Mutating a nanobody against a PHD finger protein

The target was a PHD finger family protein from Klebsormidium nitens: MGGKKQKEFKDIPEYHINGQEGEDTTVKVGDCVIMRPDAGELPYIGKVEKLFVAGEGKKQEKIKARWYYRPSEAKGGRRAFHGKAELFLSDHYDEVWAEAIMGKCRVHSFKKYIQMEDLGENDFYCRFEYKAQTGAFVPDKVAVYCLCEMPYNPDDPMVQCEKCRDWYHLKCVNLTKSTVRKLEVFFCDLCQKEPQETVESGDENARS

The starting nanobody, numbered sequentially rather than by an antibody scheme, was: EVQLVESGGGLVQAGGSLRLSCVASGIDIRSDLIAWYRQPPGNERDWVATIYLSVTDYADSVKGRFTVSRDNAKNTLYLQMNSLEPEDTATYYCWDRDNKIWGQGTLVTVSS

Predicted complex (target, then binder):
């Protein structure tokens, strides 16, 4: 007899955490979920790629999860520009029991996250994919700012120079939150030393 | 500067209830993994309960009797302990995993 352990599966449209109804307890493909860890450990965060029942009988709900890694969990560790809510979307997949889902969270694109005003405890962002085997990131190059030439960290406040349009960390230009709120306009040290082009120079470039 | 301070411990009879508090200062713990541990006399610290984001988890020995919660406005965590047993006697600590900071602990003694 062929000892094939064939898992029968059937895609299902949703899973109800603990049988509860509601948007916060209903899981669908594309949702992000918080998964039960070993005792005392940090829960896993995953994107639901597939939601199905497997095995004989229909009580065996499962998901195919694509794991998010926290910066501290990735090779190379947390860097100074990584935000507290930052996650990396990995190439690490698992099939796990849906009953291990503890709750839902939201993982936004970086662009959306930095524009949101109603962020809660379950809101994260992702701007990098992470190759779990090699430790490589995609993209491996991102825009940098300020004298320190670091990528943007939404937890680290910045101010924009009105002339060169670059962004500067407050501490890198010797400002505080209180001093920056007093400014109508900010010019970096280099732009303060040179004659300022007025807004009329922009008109000279119009229609060229 | 980051500091966790537990309170609410004391002597209680078996079957009684206590609510422990863990007040955080110097940092916002809203998104941190915060856990309660306990150390029985002469033993190692054991995990009791975790709160992380909107989810909670419990050791089997306390499930159904203990409830962890968070008040974000007060930057405070609570551990509601019901149906206390003498085996629950321990020093209870809160722990912020993200900052790797322990509180000083609060002693709970459950008399039979």

All structures and binding outcomes described here came from computation, not from measurement.

Step 1. With D98E, predicted binding improved. In CDR3, both Asp98 and the longer Glu98 only grazed the target's Lys84. Elsewhere, the binder's Arg97 gained a salt bridge to the target's Glu41, and its Lys63 no longer lay near the like-charged target residue Arg36. The benefit may therefore have been indirect. This variant became the parent, the design on which further mutations were made.

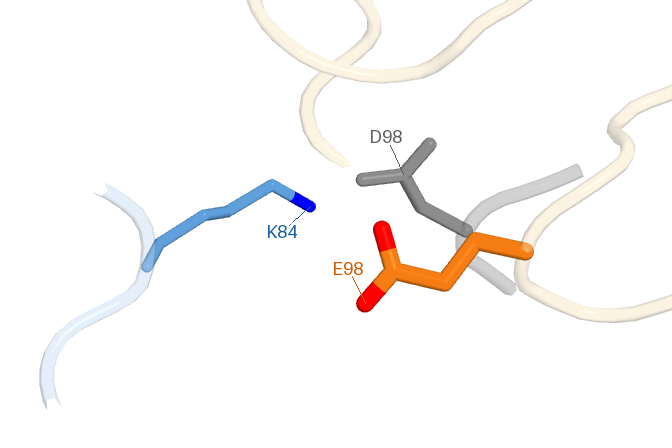
D98E beside the target's Lys84, with the old side chain in gray, the new one in orange and target residues in blue. In every panel, a dashed line is a polar contact in that particular model; the text goes by what most predictions agree on, which may be fewer bonds.

Step 2. The V55F variant was predicted to associate with the target less readily than the parent. Val55 in CDR2 had rested against the target's Ile34 and Met102, and the larger ring also reached Gly103 and Asn122. However, the binder's Ser54 lost its backbone hydrogen bond to Asn122, and its Asp57 lost contact with Met102. The ring may have fitted at its neighbors' expense, and the mutation was dropped.

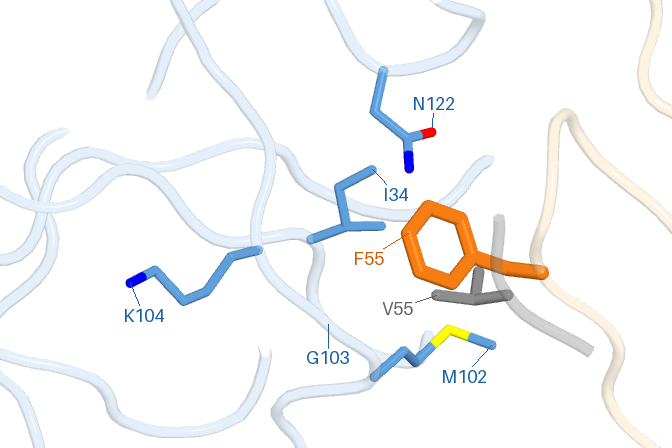
V55F with the target's Ile34, Met102, Gly103, Lys104 and Asn122.

Step 3. What Y52I and D57Q did to predicted binding was reduce it sharply. In the parent's CDR2, Tyr52 lay against the target's Leu42 and Pro43 and hydrogen-bonded to its Arg70, while Asp57 paired with its Arg36. Isoleucine lacks the ring and hydroxyl, and glutamine lacks the charge. The variant could not be placed reliably on the target, so neither loss could be singled out. The parent was kept.

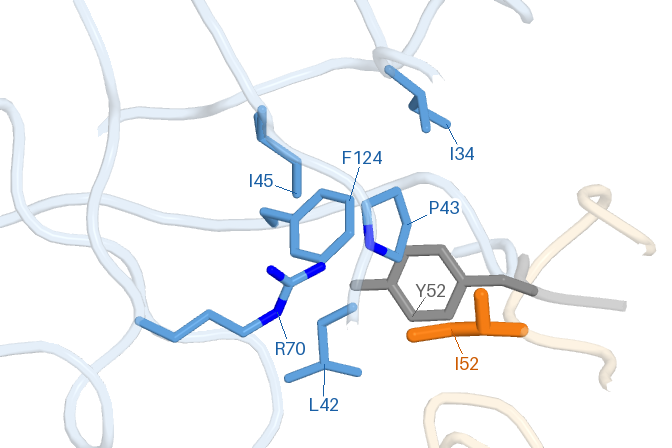
Y52I among the target's Ile34, Leu42, Pro43, Ile45, Arg70 and Phe124.

Step 4. When the binder took on V55F and D57V together, the result was an improvement in predicted binding. Phe55 made the same contacts as in step 2. Val57 gave up the salt bridge to the target's Arg36 but settled against its Pro37 and Met102. Since Phe55 had been unfavorable beside Asp57, valine made the difference in this setting, perhaps by completing a nonpolar patch with the ring. D57V was not tested alone. Both mutations were carried forward.

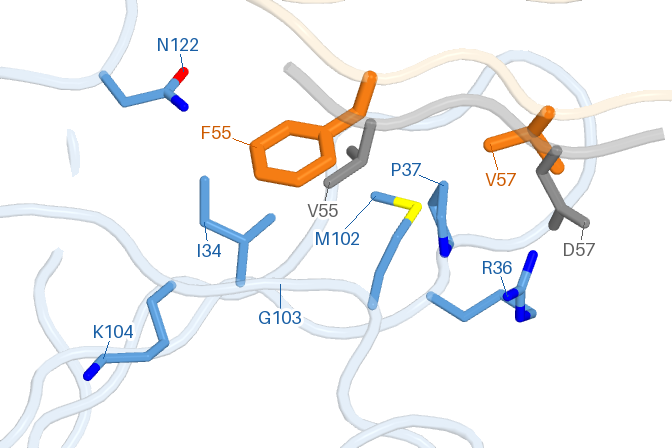
V55F and D57V with the target's Ile34, Arg36, Pro37, Met102, Gly103 and Asn122.

Step 5. The variant carrying D32Q, L53N and R97H showed reduced binding in the prediction. In CDR1, Gln32 barely reached the target's Lys84, with which Asp32 had formed a salt bridge. In CDR2, Asn53 hydrogen-bonded to the backbone of the target's Glu121 but lost the contact Leu53 had made with Phe124. His97 stayed against the target's Leu42, but offered Glu41 a hydrogen bond in place of a salt bridge and no longer bonded to Gly40. A new salt bridge from the binder's Glu98 to the target's Arg78 apparently did not compensate, and the set was discarded.

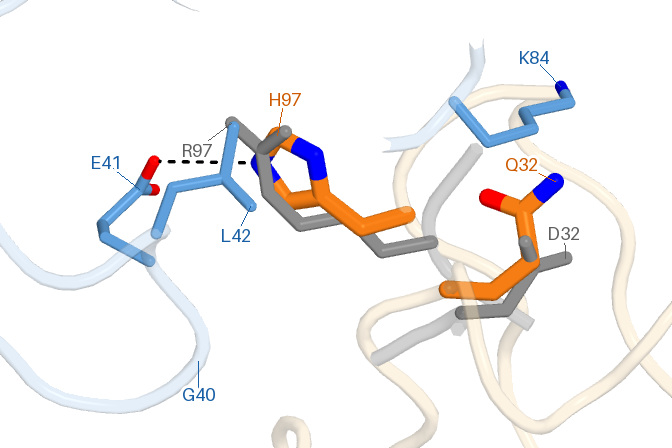
R97H and D32Q with the target's Gly40, Glu41, Leu42 and Lys84.

Step 6. With T50I, V57T and R97N, predicted binding weakened greatly. In the parent, Thr50 of CDR2 had only brushed the target's Gly40. Threonine at 57 put a hydroxyl where valine had met nonpolar groups, and asparagine at 97 lacked the reach and charge that had engaged the target's Glu41. No dependable complex emerged to show which mattered, and the parent stood.

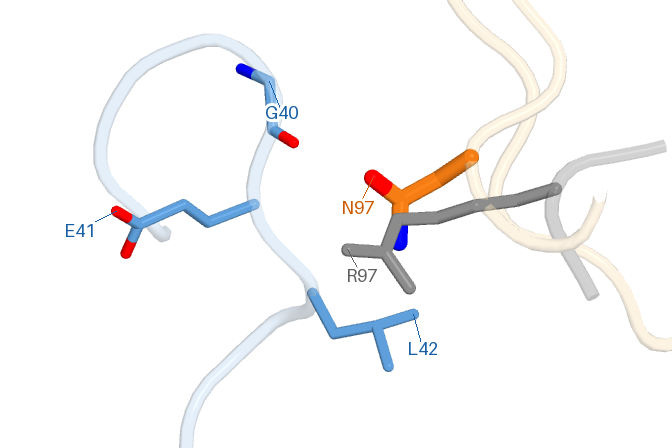
R97N beside the target's Gly40, Glu41 and Leu42.

Step 7. The target was predicted to bind the variant with S31G, S54T and V57Y less readily than it bound the parent. Gly31 in CDR1 lost the hydrogen bond from serine to the target's Lys84. Thr54 kept a hydrogen bond to the target's Asn122 but not the backbone bond to Glu121, and the binder's Phe55 slipped off Asn122. Tyr57 retained valine's contacts and added a hydrogen bond to the backbone of the target's Glu41. The binder's Asn72 and Glu98 also gained polar partners, so the contacts gave no clear explanation. The parent was retained.

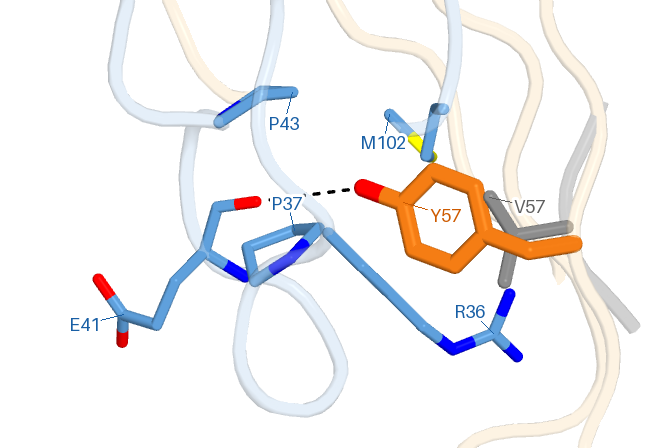
V57Y with the target's Arg36, Pro37, Glu41, Pro43 and Met102.

Step 8. The effect of L33Y, F55L and R97W on predicted binding was a large reduction. Leu33 in CDR1 and Arg97 had both leaned on the target's Leu42, and two bulky rings may have crowded that spot. Tryptophan also removed the charge facing the target's Glu41, while leucine at 55 offered less surface than phenylalanine. The variant's placement was too uncertain to check these ideas, and it was set aside.

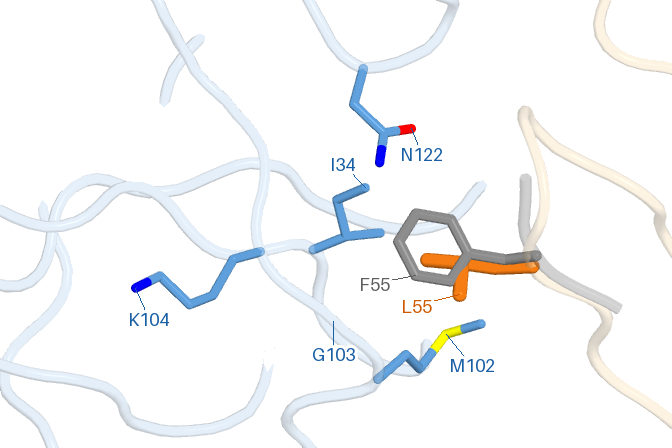
F55L with the target's Ile34, Met102, Gly103, Lys104 and Asn122.

Step 9. Giving the binder F55V and V57R resulted in a large loss of predicted binding, with no trustworthy arrangement of the complex. Valine at 55 had been tolerated in the early designs, which cast suspicion on Arg57. It brought a long, positive side chain to the target's nonpolar Pro37 and Met102, near its positive Arg36. Repulsion was plausible, although the mutation was not isolated. The parent was unchanged.

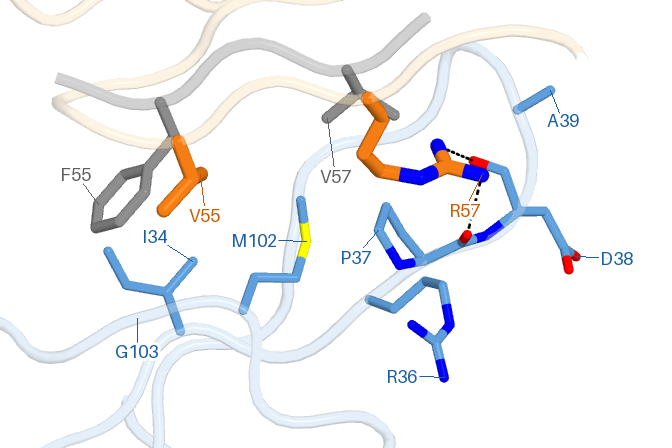
F55V and V57R with the target's Ile34, Arg36, Pro37, Asp38, Met102 and Gly103.

Step 10. The variant with L33Y and R97Y showed greatly reduced predicted binding. Both tyrosines touched the target's Leu42, and Tyr97 preserved the hydrogen bond to the Gly40 backbone, but the salt bridge to Glu41 was gone. The binder's Tyr52 also lost Leu42, and its Phe55 lost Asn122. The added rings may have displaced CDR2, compounding the loss of charge. Neither mutation was kept.

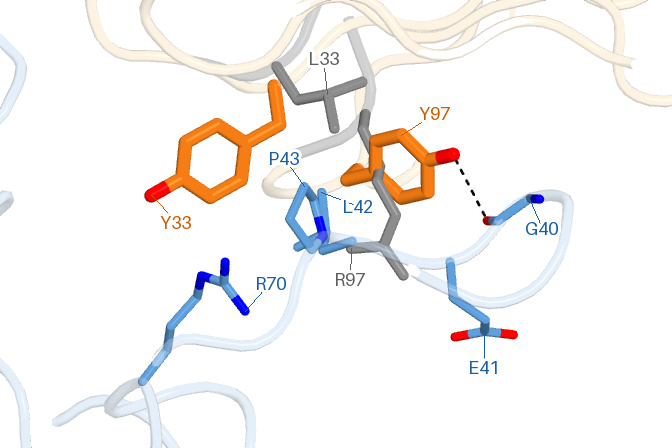
L33Y and R97Y with the target's Gly40, Glu41, Leu42, Pro43 and Arg70.

Step 11. With Y52K and S54R, binding was expected to be much weaker. Lysine put a positive charge where tyrosine had hydrogen-bonded to the target's Arg70, and arginine replaced a small residue that had fitted closely against the target's Glu121 and Asn122. Repulsion or crowding could have been responsible, but the variant had no reliable modelled position. The parent remained.

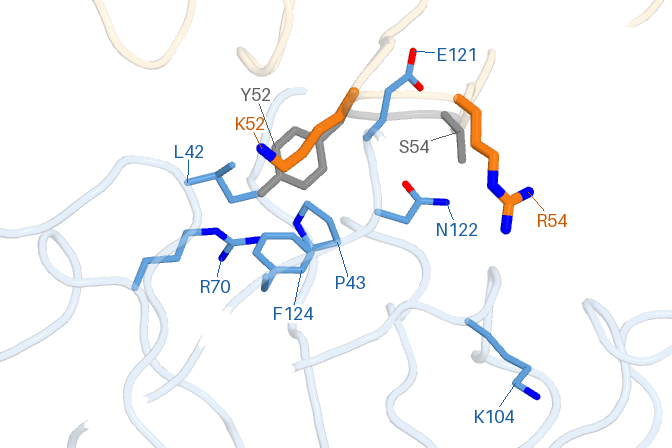
Y52K and S54R, laid onto the parent's pose, with the target's Leu42, Pro43, Arg70, Glu121, Asn122 and Phe124.

Step 12. The R97K variant was predicted to associate far less readily than the parent. Lysine kept the salt bridge to the target's Glu41 and the contact with Leu42, but lost arginine's hydrogen bond to the Gly40 backbone. The binder's Trp47 came to rest on Gly40, while its Phe55 left Asn122. Charge alone was apparently not enough here, perhaps because arginine's branched tip could serve both side chain and backbone. The parent kept Arg97.

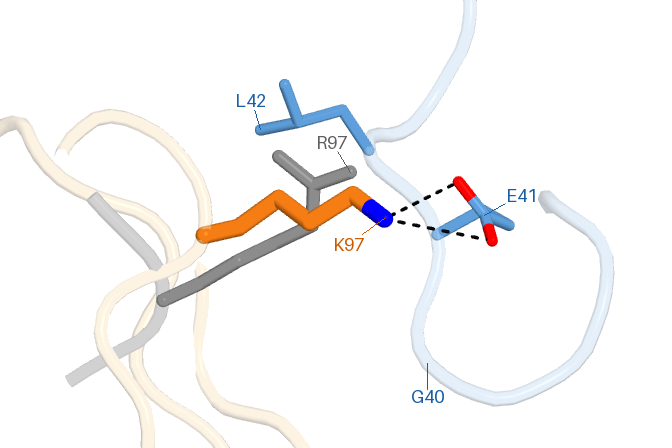
R97K beside the target's Gly40, Glu41 and Leu42.

Step 13. What S31G, Y52F and F55L did to computed binding was lower it steeply. The first two removed the hydroxyls that had bonded to the target's Lys84 and Arg70, and the third shrank the side chain covering its Ile34 and Met102. Individually modest changes thus touched three separate parts of the interface. With no convincing complex, the loss could not be apportioned, and all three were dropped.

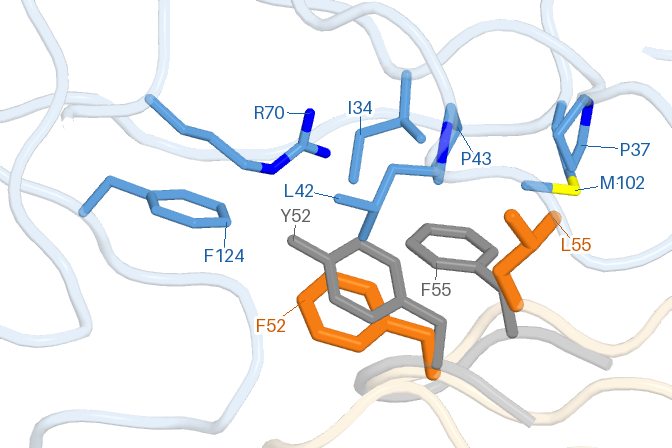
Y52F and F55L, laid onto the parent's pose, with the target's Ile34, Pro37, Leu42, Pro43, Arg70, Met102 and Phe124.

Step 14. When the binder took on L33Y and E98M, the result was a severe loss of predicted binding, and its position became uncertain. In the current parent, Glu98 formed a salt bridge with the target's Lys84, which neutral methionine could not do. Tyr33 again added bulk beside the target's Leu42. Every variant containing it had fared very poorly, though it never appeared alone. The parent was kept.

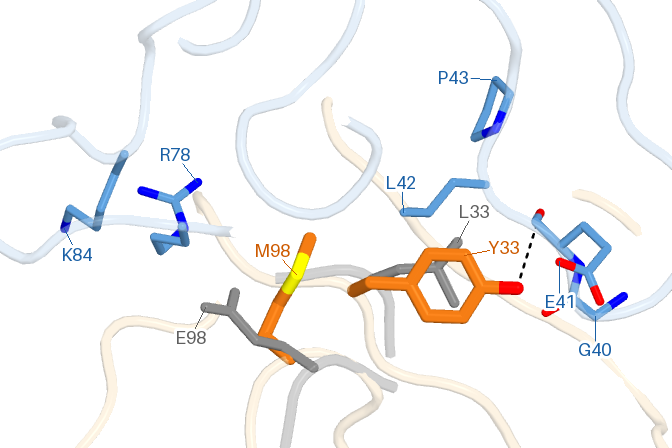
L33Y and E98M with the target's Gly40, Glu41, Leu42, Pro43, Arg78 and Lys84.

Step 15. The R97M variant showed much weaker binding in the model. Methionine lay against the target's Glu41 and Leu42 but made neither the salt bridge nor the hydrogen bond to Gly40. The binder's Tyr52 lost Leu42, although its Glu98 gained contacts with the target's Ser72 and Arg78. Filling the space apparently could not replace arginine's polar interactions, and the mutation was discarded.

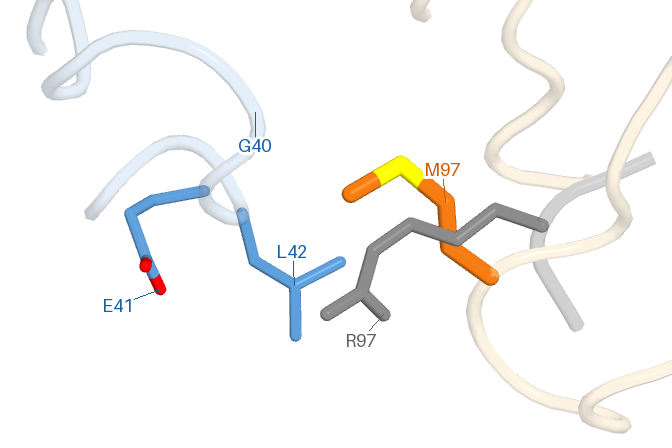
R97M beside the target's Gly40, Glu41 and Leu42.

Step 16. With T50Q, S54T and R97K, predicted binding improved. Where Thr50 had scarcely reached the target, Gln50 hydrogen-bonded to the backbone of its Gly40 and Glu41. Lys97 kept the Glu41 salt bridge and the Leu42 contact. Thr54 traded the backbone bond to the target's Glu121 for close contact with Glu121 and Asn122, still hydrogen-bonding to the latter. The binder's Leu33 also reached Glu41, and its Asn72 bonded to Glu121. Because R97K alone had been strongly unfavorable, its companions evidently offset it. Gln50 plausibly took over the backbone bonding that lysine gave up, though its share could not be separated from that of Thr54. All three were carried forward.

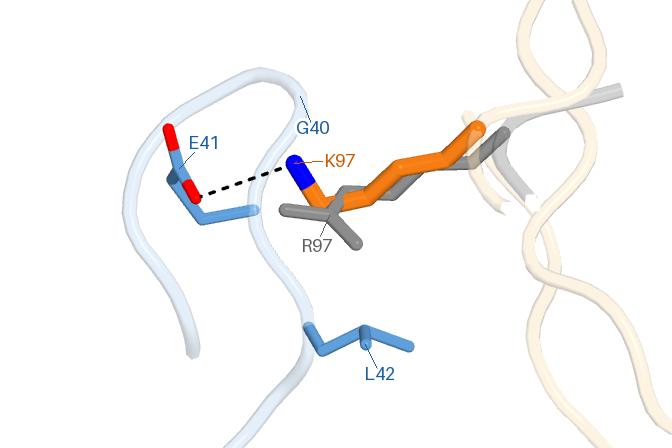
R97K with the target's Gly40, Glu41 and Leu42.

The design from step 16 was the best overall, with a confidently modelled interface and far better predicted binding than the start. It carried T50Q, S54T, V55F, D57V, R97K and D98E: EVQLVESGGGLVQAGGSLRLSCVASGIDIRSDLIAWYRQPPGNERDWVAQIYLTFTVYADSVKGRFTVSRDNAKNTLYLQMNSLEPEDTATYYCWDKENKIWGQGTLVTVSS

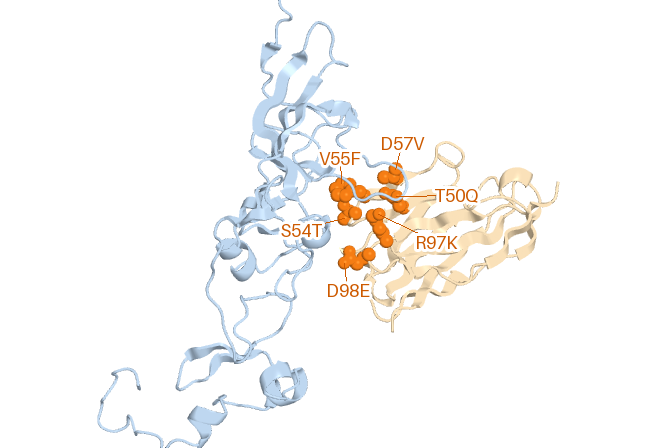
The whole final complex, with the target in pale blue, the binder in pale orange and the side chains that differ from the start as orange spheres.

The predictions favored a binder that met the target's Gly40 to Pro43 loop with a positive charge at position 97 and a hydrogen-bond partner for the backbone, supplied either by Arg97 or by Gln50 alongside Lys97. Leu33 and Tyr52 covered the target's Leu42, with the tyrosine hydroxyl reaching the target's Arg70. The nonpolar surface around the target's Ile34, Pro37 and Met102 suited Phe55 paired with Val57, and its Phe124 was met by Leu53. At the edges, the favored designs kept Asp32 opposite the target's Lys84, an acidic residue at 98, a small hydroxyl-bearing residue at 54 for the target's Asn122, and the binder's framework Arg70 opposite the target's Glu121.

The predictions disfavored a neutral residue at 97, Lys97 without its accompanying mutations, and Phe55 beside Asp57. Tyrosine at 33, any tested replacement of Tyr52 and arginine at 54 or 57 also appeared best avoided, although these were seen only in combination with other mutations.